A nanobody against the curli assembly protein CsgC from Hymenobacter psychrotolerans

Target, CsgC: MALKLFLGLIMASLFQGVPKAQLPCQASIIFQQPEAGQLSVQAQCQNNTAAEFRIRYDMVQEKQGPSGSTSNRQSGWATVGAGQRKILSSIRLSMQPADAYSVQLRIFDQQGQLVAQDSLVRPAR
Starting nanobody, numbered straight along the chain: DVQLQASGGGSVQAGGSLRLSCVASQNLPSDTVLGWYRQVPGSQRERVALILDVFPFYAGSVEGRFTISRDNAKNSIYLQMNNLKPEDSAVYYCRAFNEDDYWGQGTQVTVSS

Co-folded model of the target and the binder:
Amino acid sequence: MALKLFLGLIMASLFQGVPKAQLPCQASIIFQQPEAGQLSVQAQCQNNTAAEFRIRYDMVQEKQGPSGSTSNRQSGWATVGAGQRKILSSIRLSMQPADAYSVQLRIFDQQGQLVAQDSLVRPAR
Amino acid sequence: DVQLQASGGGSVQAGGSLRLSCVASQNLPSDTVLGWYRQVPGSQRERVALILDVFPFYAGSVEGRFTISRDNAKNSIYLQMNNLKPEDSAVYYCRAFNEDDYWGQGTQVTVSS
Repeated sequence: MALKLFLGLIMASLFQGVPKAQLPCQASIIFQQPEAGQLSVQAQCQNNTAAEFRIRYDMVQEKQGPSGSTSNRQSGWATVGAGQRKILSSIRLSMQPADAYSVQLRIFDQQGQLVAQDSLVRPAR
Repeated sequence: DVQLQASGGGSVQAGGSLRLSCVASQNLPSDTVLGWYRQVPGSQRERVALILDVFPFYAGSVEGRFTISRDNAKNSIYLQMNNLKPEDSAVYYCRAFNEDDYWGQGTQVTVSS
């Protein structure tokens, strides 16, 4: 019980040491608003190489506030073709201006090395 | 076709502030995702902040230091950058994305230590 509840807001300080731009793929978190009060959050991988590769992704998100609290982890394996932009996962959630929100996407190669990441935060109001 | 004009870049010392502005050539619908991106030579553009409707989102590296805002009456978005660090040095681009994808010209930000 207690182990699962401590997904706490993870600082995006993980970005401080590694520039994204030289990695073989690019991780992207894409937001859309399909309707008022709803947020669509997609994880994408852009393969910047001339070769197909296999990756494992992990997307963790947390929302807290008046519209409720949620914690979600999505993960899986994907094969991304040369030059392909592939949608890895998608989720919809309700969102109000006072909600705090964070999302982190990490992409790993078959050897378990982090090869791309993206994150966004929205502080509480 | 929408044209975006970014401005407000410059040189400052670490700890300083700058405010970037981006003016659109016409009204932008409320479902347009507006954002600021930055790029250093040899790297891909990275997202710094975006605003969708009334919801701003930030890269963790700038959260608490940068603020994105939108002024619909002026067809403008802004990026207030406080407590600037040398690693914030880059060319900054504004973006408007809906069914189409529009980018502004870059504006250089240089932060010296």

Every structure and every binding outcome described here was computed by a model, and none of it should be taken as a laboratory result.

The first step made three edits in CDR2: L to V at position 52, D to Y at position 53 and F to H at position 57. The trio underperformed the starting design, our first template, by a wide margin in silico, and the template stood. There, L52 had packed against the target's F31, Q32 and Q33, D53 had lightly touched Q33, and F57 had sat among F31, L39, Y101, L120 and R122. The variant gave no trustworthy pose. Histidine, more polar than phenylalanine, may have suited that largely greasy pocket poorly, but the edits were not separated.

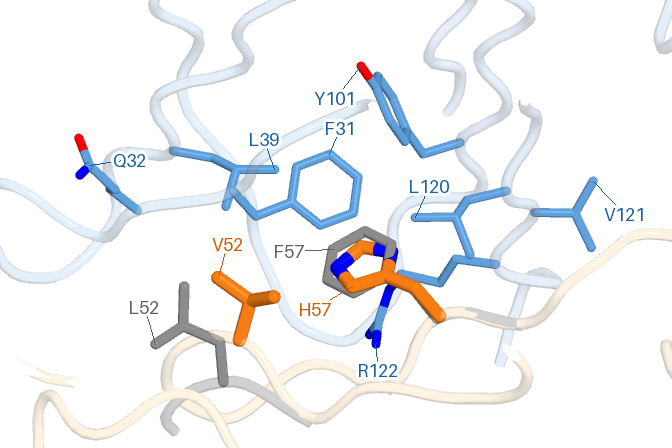
The edits F to H at position 57 and L to V at position 52, laid onto the earlier design's pose, with the old side chains in gray, the new ones in orange and target residues including F31, L39 and Y101 in blue. These views use one predicted model apiece and draw its polar contacts as dashes; the text counts only contacts that most of the models share.

The second step put V to Y at position 33 in CDR1, with F to Y at position 57 and Y to W at position 58 in CDR2. It too underperformed by a wide margin in silico, leaving the template unchanged. V33 had only grazed F31, while Y58 had paired backbone to backbone with the target's V121. The model could no longer place the binder reliably. Tyrosine keeps the aromatic ring at 57 but adds a polar hydroxyl, a possible cost in that pocket; the other two edits may have contributed.

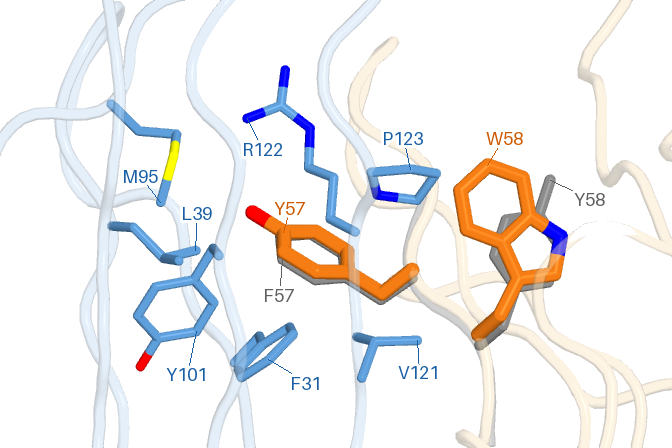
The edits F to Y at position 57 and Y to W at position 58, near target residues F31, Y101, V121 and R122.

The next step paired L to Q at position 50 with L to M at position 52, both in CDR2. The pair underperformed the template in silico, plainly but not drastically, and was dropped. Contacts hardly suffered: Q50 kept F31 and added L120, M52 kept all three of its neighbors, and F55 swapped P97 for Q33. Polar glutamine among greasy residues may have been the cost, though the contacts don't show it.

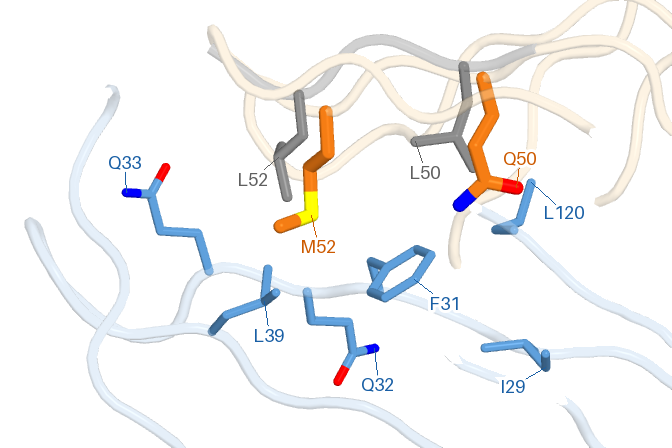
The edits L to M at position 52 and L to Q at position 50, near target residues F31, Q32, Q33 and L120.

Step four combined L to K at position 52, P to A at position 56 and Y to F at position 58, all in CDR2. In silico it fell far short of the template, which was kept. P56 had brushed R122, and Y58 had held its backbone pairing with V121; now no dependable pose emerged. A charged lysine in place of the leucine that lay on F31 is one plausible cause, but nothing isolates it.

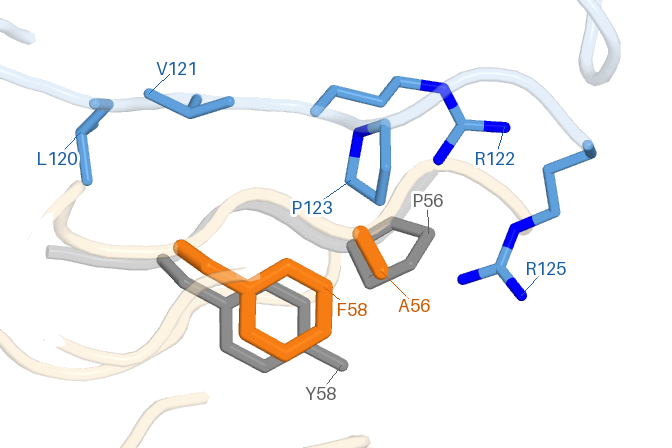
The edits Y to F at position 58 and P to A at position 56, near target residues V121, R122 and P123.

Step five made two CDR2 edits, L to W at position 52 and F to V at position 55. They underperformed by a wide margin in silico, so the template held. The whole pose shifted. W52 left F31, Q32 and Q33 for P34, G37 and L39, and V55 kept only R122 where F55 had also covered M95, Q96 and P97. G60's backbone gained an H-bond to S119. Tryptophan's bulk may have forced the move, and the smaller valine covered less.

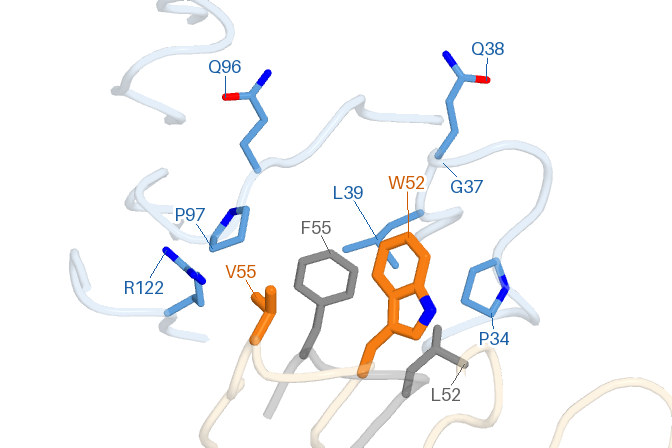
The edits L to W at position 52 and F to V at position 55, near target residues P34, G37, L39 and R122.

Step six changed CDR2 at three places: L to F at position 52, V to T at position 54 and F to R at position 57. This was another large underperformance in silico, and the template did not move. V54 had made slight contact with P97 and R122. The variant had no pose worth trusting. Arginine would bring positive charge into F57's pocket, close to the target's own R122, which probably hurt.

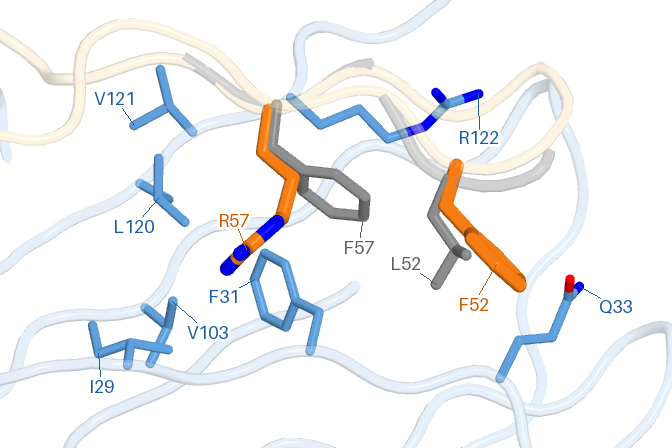
The edits F to R at position 57 and L to F at position 52, laid onto the earlier design's pose, near target residues F31, Q33, L120 and R122.

Step seven tried D to Y at position 53 and P to F at position 56, again in CDR2. It underperformed the template in silico, by a moderate amount, and was not carried forward. Y53 now packed properly on Q33, while F56 made only glancing contact with V121 and R122. Two added aromatic rings had bought little new contact, and the contacts don't explain the loss.

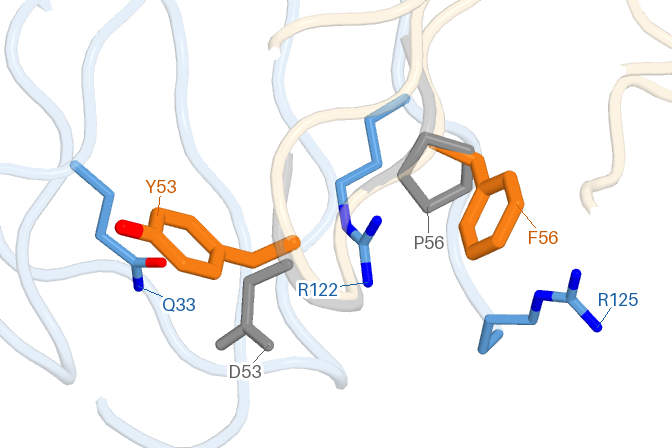
The edits P to F at position 56 and D to Y at position 53, near target residues Q33, R122 and R125.

Step eight joined F to D at position 55 in CDR2 with F to R at position 97 in CDR3. The pair outperformed the template in silico and replaced it. D55 gave up M95, Q96 and P97 but formed a salt bridge with R122, a natural match of opposite charges. F97 had made no steady contact, and R97 lightly touched I30 and F31. Which edit helped more is unknown.

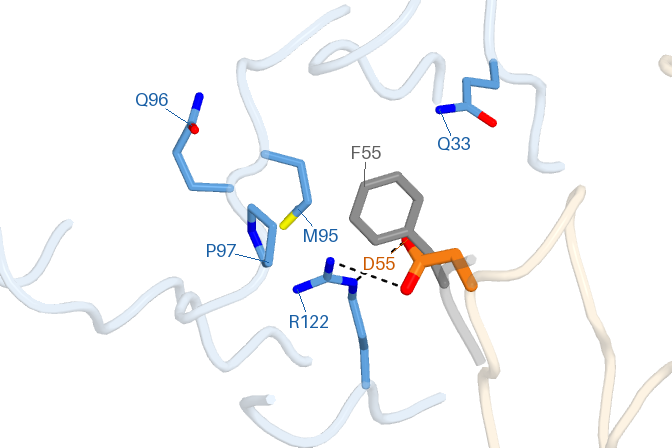
The edit F to D at position 55, near target residues M95, Q96, P97 and R122.

Step nine, on that new template, made three CDR2 edits: L to S at position 52, D to W at position 55 and P to E at position 56. It underperformed in silico, and the template stayed. S52 made an H-bond to Q33 but lost F31 and Q32. W55 packed on F31, L39, M95 and R122, and E56 took over the salt bridge with R122. The small, polar serine may have covered too little greasy surface.

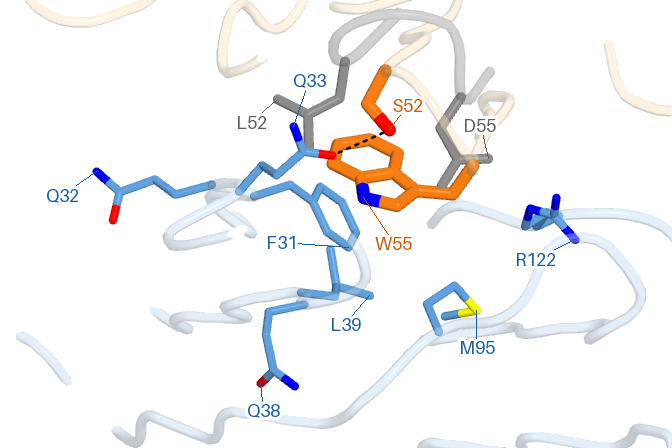
The edits D to W at position 55 and L to S at position 52, near target residues F31, Q33, L39 and R122.

Step ten carried D to Y at position 55 and P to A at position 56 in CDR2, plus D to G at position 100 in CDR3. It outperformed the template in silico and took its place. Y55 traded the salt bridge for packing on M95, Q96 and R122 and an H-bond to the backbone of M95. A56's backbone formed an H-bond to R122, and D53 now bonded to Q33 as well as packing on it. Position 100 had no steady contact before or after. Tyrosine's larger surface probably helped, though the gain belongs to the set.

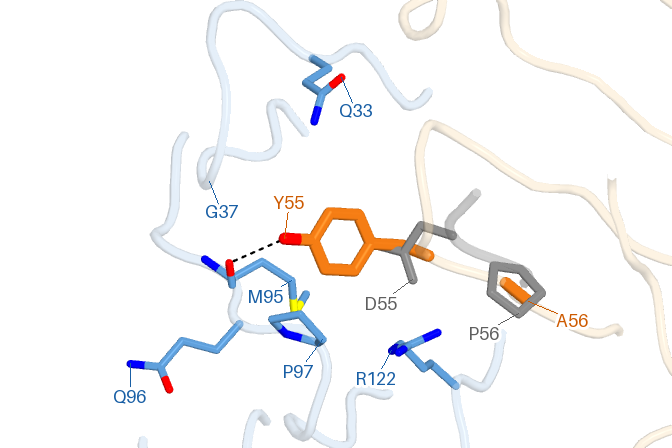
The edits D to Y at position 55 and P to A at position 56, near target residues M95, Q96, P97 and R122.

Step eleven edited three neighbors in CDR2: Y to I at position 55, A to H at position 56 and F to H at position 57. It underperformed very badly in silico, and the template was retained. The pose lost all confidence, and with it Y55's hold on M95 and F57's place beside F31 and Y101. Two aromatic rings had become an aliphatic chain and a more polar ring, a likely but unproven cause.

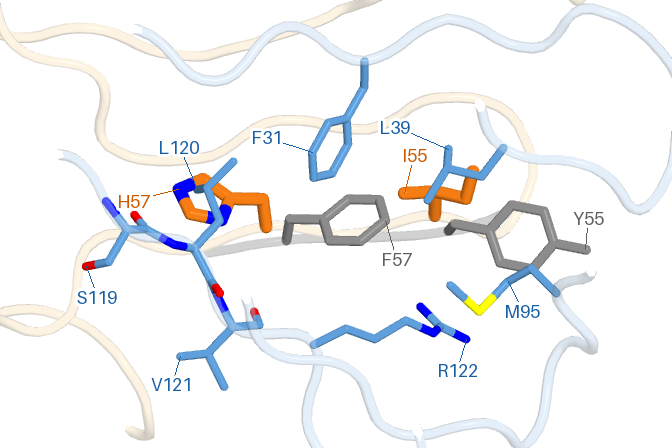
The edits F to H at position 57 and Y to I at position 55, laid onto the earlier design's pose, near target residues F31, L39, M95 and R122.

Step twelve set L to I at position 52 and Y to E at position 58 in CDR2, with E to K at position 99 in CDR3. The trio outperformed the template in silico and became the new one. I52 kept Q32, Q33 and L39 but let go of F31. E58 kept the backbone pairing with V121 and lost its packing on P123. K99, like E99, had no steady contact. Nearby, G60 gained backbone H-bonds with S119, while E63 lost V121. The contacts don't settle which edit mattered.

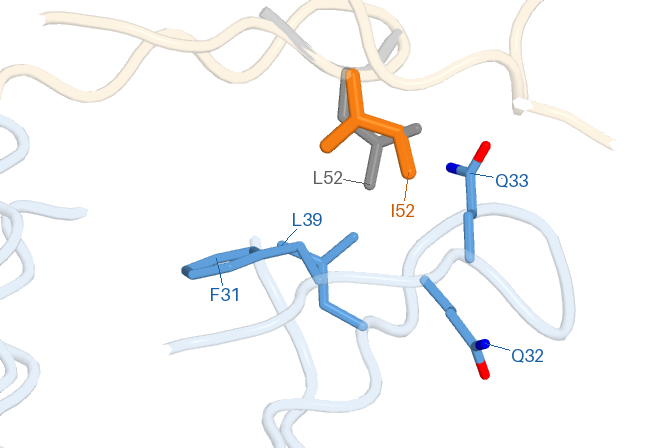
The edit L to I at position 52, near target residues F31, Q32, Q33 and L39.

Step thirteen took D to Q at position 53, Y to Q at position 55 and E to L at position 58, all in CDR2. It underperformed by a wide margin in silico, so the template remained. Q53 added an H-bond to Q33. Q55 kept its bond to M95's backbone but lost L39, and L58 kept its pairing with V121. Losing the aromatic ring at 55 may have hurt, but so much contact survived that the size of the drop is not explained.

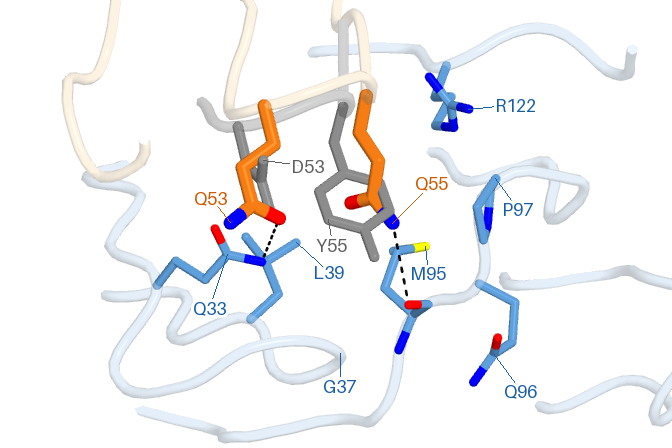
The edits Y to Q at position 55 and D to Q at position 53, near target residues Q33, L39, M95 and R122.

Step fourteen brought L to W at position 50 and D to N at position 53 in CDR2, and R to F at position 97 in CDR3. In silico it trailed the template by a long way and was set aside. W50 packed on I30 and F31 but lost L120, N53 bonded to Q33, and F97 lost R97's light touch on I30 and F31. Tryptophan may simply have been too large for leucine's place.

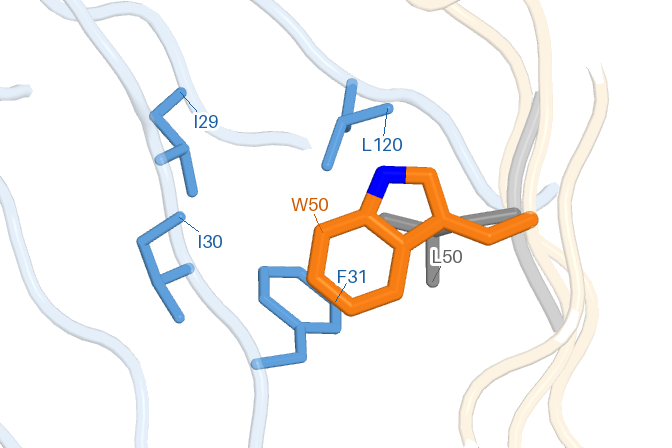
The edit L to W at position 50, near target residues I29, I30, F31 and L120.

Step fifteen enlarged or swapped three CDR2 side chains: V to L at position 54, A to I at position 56 and E to M at position 58. It greatly underperformed in silico, and the template stood. The backbone bonds of 56 to R122 and 58 to V121 survived, but L54 only grazed P97, and G60 lost its bonds with S119. Replacing charged glutamate with greasy methionine may have counted against it, though the edits were not tested apart.

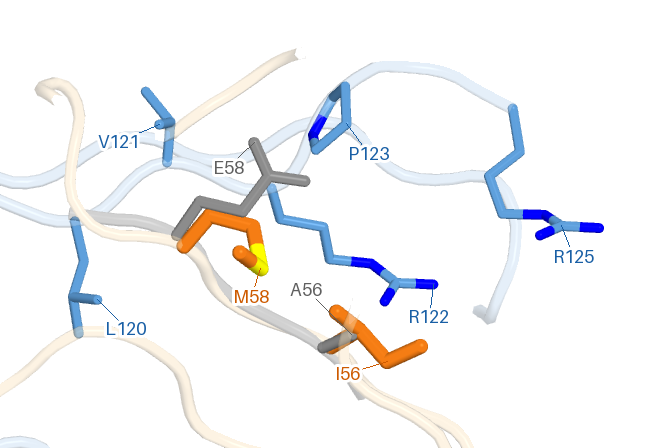
The edits E to M at position 58 and A to I at position 56, near target residues V121, R122 and P123.

Step sixteen placed D to N at position 31 in CDR1, with V to D at position 54 and A to Y at position 56 in CDR2. It underperformed the template in silico, though not by the widest margins, and was left behind. N31 packed on P34, and Y56 kept the backbone bond to R122, but D54 lost V54's packing on P97. A charged aspartate is a poor substitute for valine against proline, which may be part of the answer.

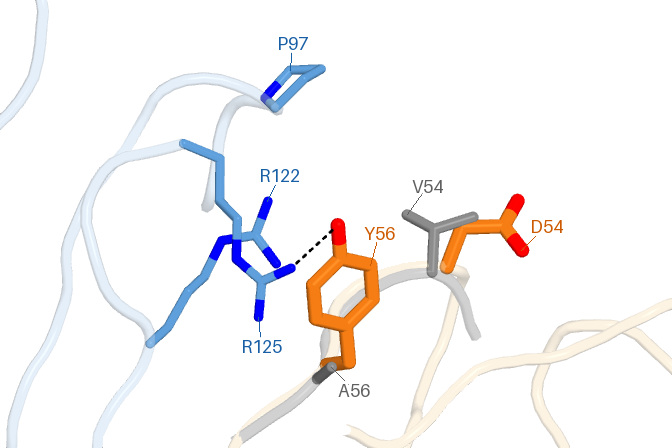
The edits A to Y at position 56 and V to D at position 54, near target residues P97, R122 and R125.

Step seventeen tested D to Q at position 53 and Y to F at position 55 in CDR2. The pair performed about level with the template in silico, so the template was kept. Q53 exchanged packing on Q33 for an H-bond to it. F55 lost the bond to M95's backbone but still covered L39, M95 and Q96, and added P97. The ring's greasy surface may matter more here than the hydroxyl.

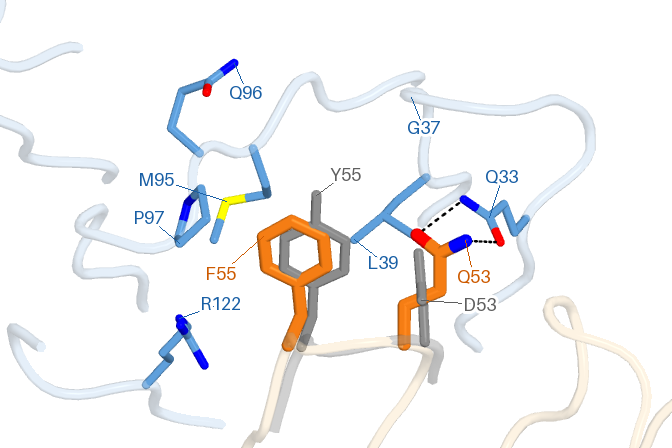
The edits Y to F at position 55 and D to Q at position 53, near target residues Q33, L39, M95 and P97.

Step eighteen moved outside CDR2, with S to D at position 30 in CDR1 and R to K at position 97 in CDR3. It neither outperformed nor clearly underperformed in silico, and the template was unchanged. Both positions lost their light contacts, S30 with Q33 and R97 with I30 and F31, while D31 gained an H-bond to Q33. Lysine keeps arginine's positive charge, and such slight contacts probably carried little weight.

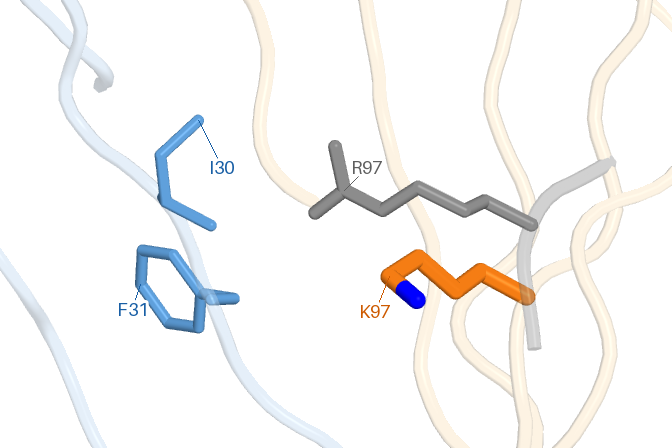
The edit R to K at position 97, near target residues I30 and F31.

Step nineteen combined I to L at position 52, Y to F at position 55 and F to E at position 57 in CDR2. It underperformed by a wide margin in silico, and the template survived. No credible pose remained. F57 had packed on F31, L39, Y101, L120, V121 and R122, and a negative charge in that largely greasy pocket is the likeliest trouble, though the edits came together.

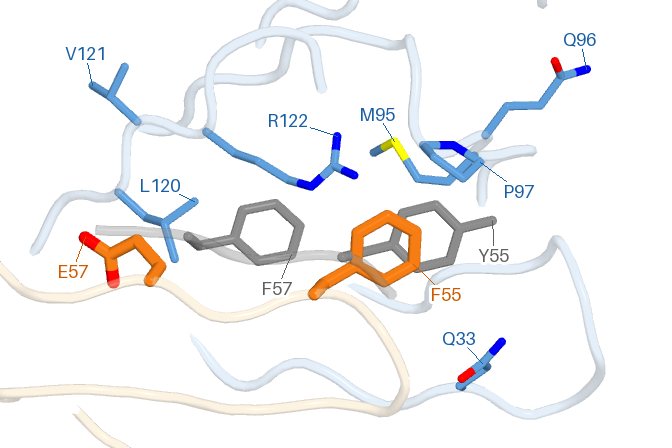
The edits F to E at position 57 and Y to F at position 55, near target residues M95, L120, V121 and R122.

That was the end of the series, and the best design was the template set at step twelve. It was predicted to outperform the starting design by a wide margin, with a confident modelled interface.

Final nanobody: DVQLQASGGGSVQAGGSLRLSCVASQNLPSDTVLGWYRQVPGSQRERVALIIDVYAFEAGSVEGRFTISRDNAKNSIYLQMNNLKPEDSAVYYCRARNKGDYWGQGTQVTVSS

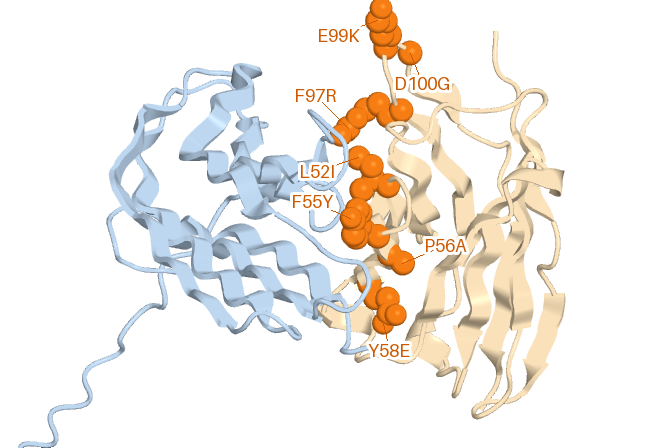
The whole final complex, with the target in pale blue, the binder in pale orange and the side chains that differ from the start as orange spheres.

What, then, do the predictions favor against this target? Above all, a phenylalanine at 57, set among F31, L39, Y101, L120 and R122. Histidine, tyrosine, arginine and glutamate there all came with a lost pose, though always alongside other edits. Next to it, keep a medium-sized greasy side chain at 52, where isoleucine was in the best design, and leucine at 50. Polar, charged or very bulky replacements at these two sat only in losing sets.

At 55, favor an aromatic ring of tyrosine or phenylalanine size over M95 and Q96. Aspartate's salt bridge with R122 served for a while, but tyrosine was in the set that overtook it, and valine, isoleucine, glutamine and tryptophan all appeared in losing sets. At 54, valine against P97 was never bettered.

Keep 56 small, as alanine, and let its backbone reach R122. At 58, glutamate was in the best design, while tryptophan, phenylalanine, leucine and methionine all fell in losing sets; the backbone pairing with V121 alone did not secure a good outcome. Position 53 needs only a modest polar partner for Q33, since aspartate and glutamine looked interchangeable in one pairing.

In the framework, R47 was never edited, but its modelled salt bridge with D118 and its H-bonds to the backbone of I29 and S119 argue for leaving it alone. CDR3 barely met the target, so its edits offer the weakest lessons.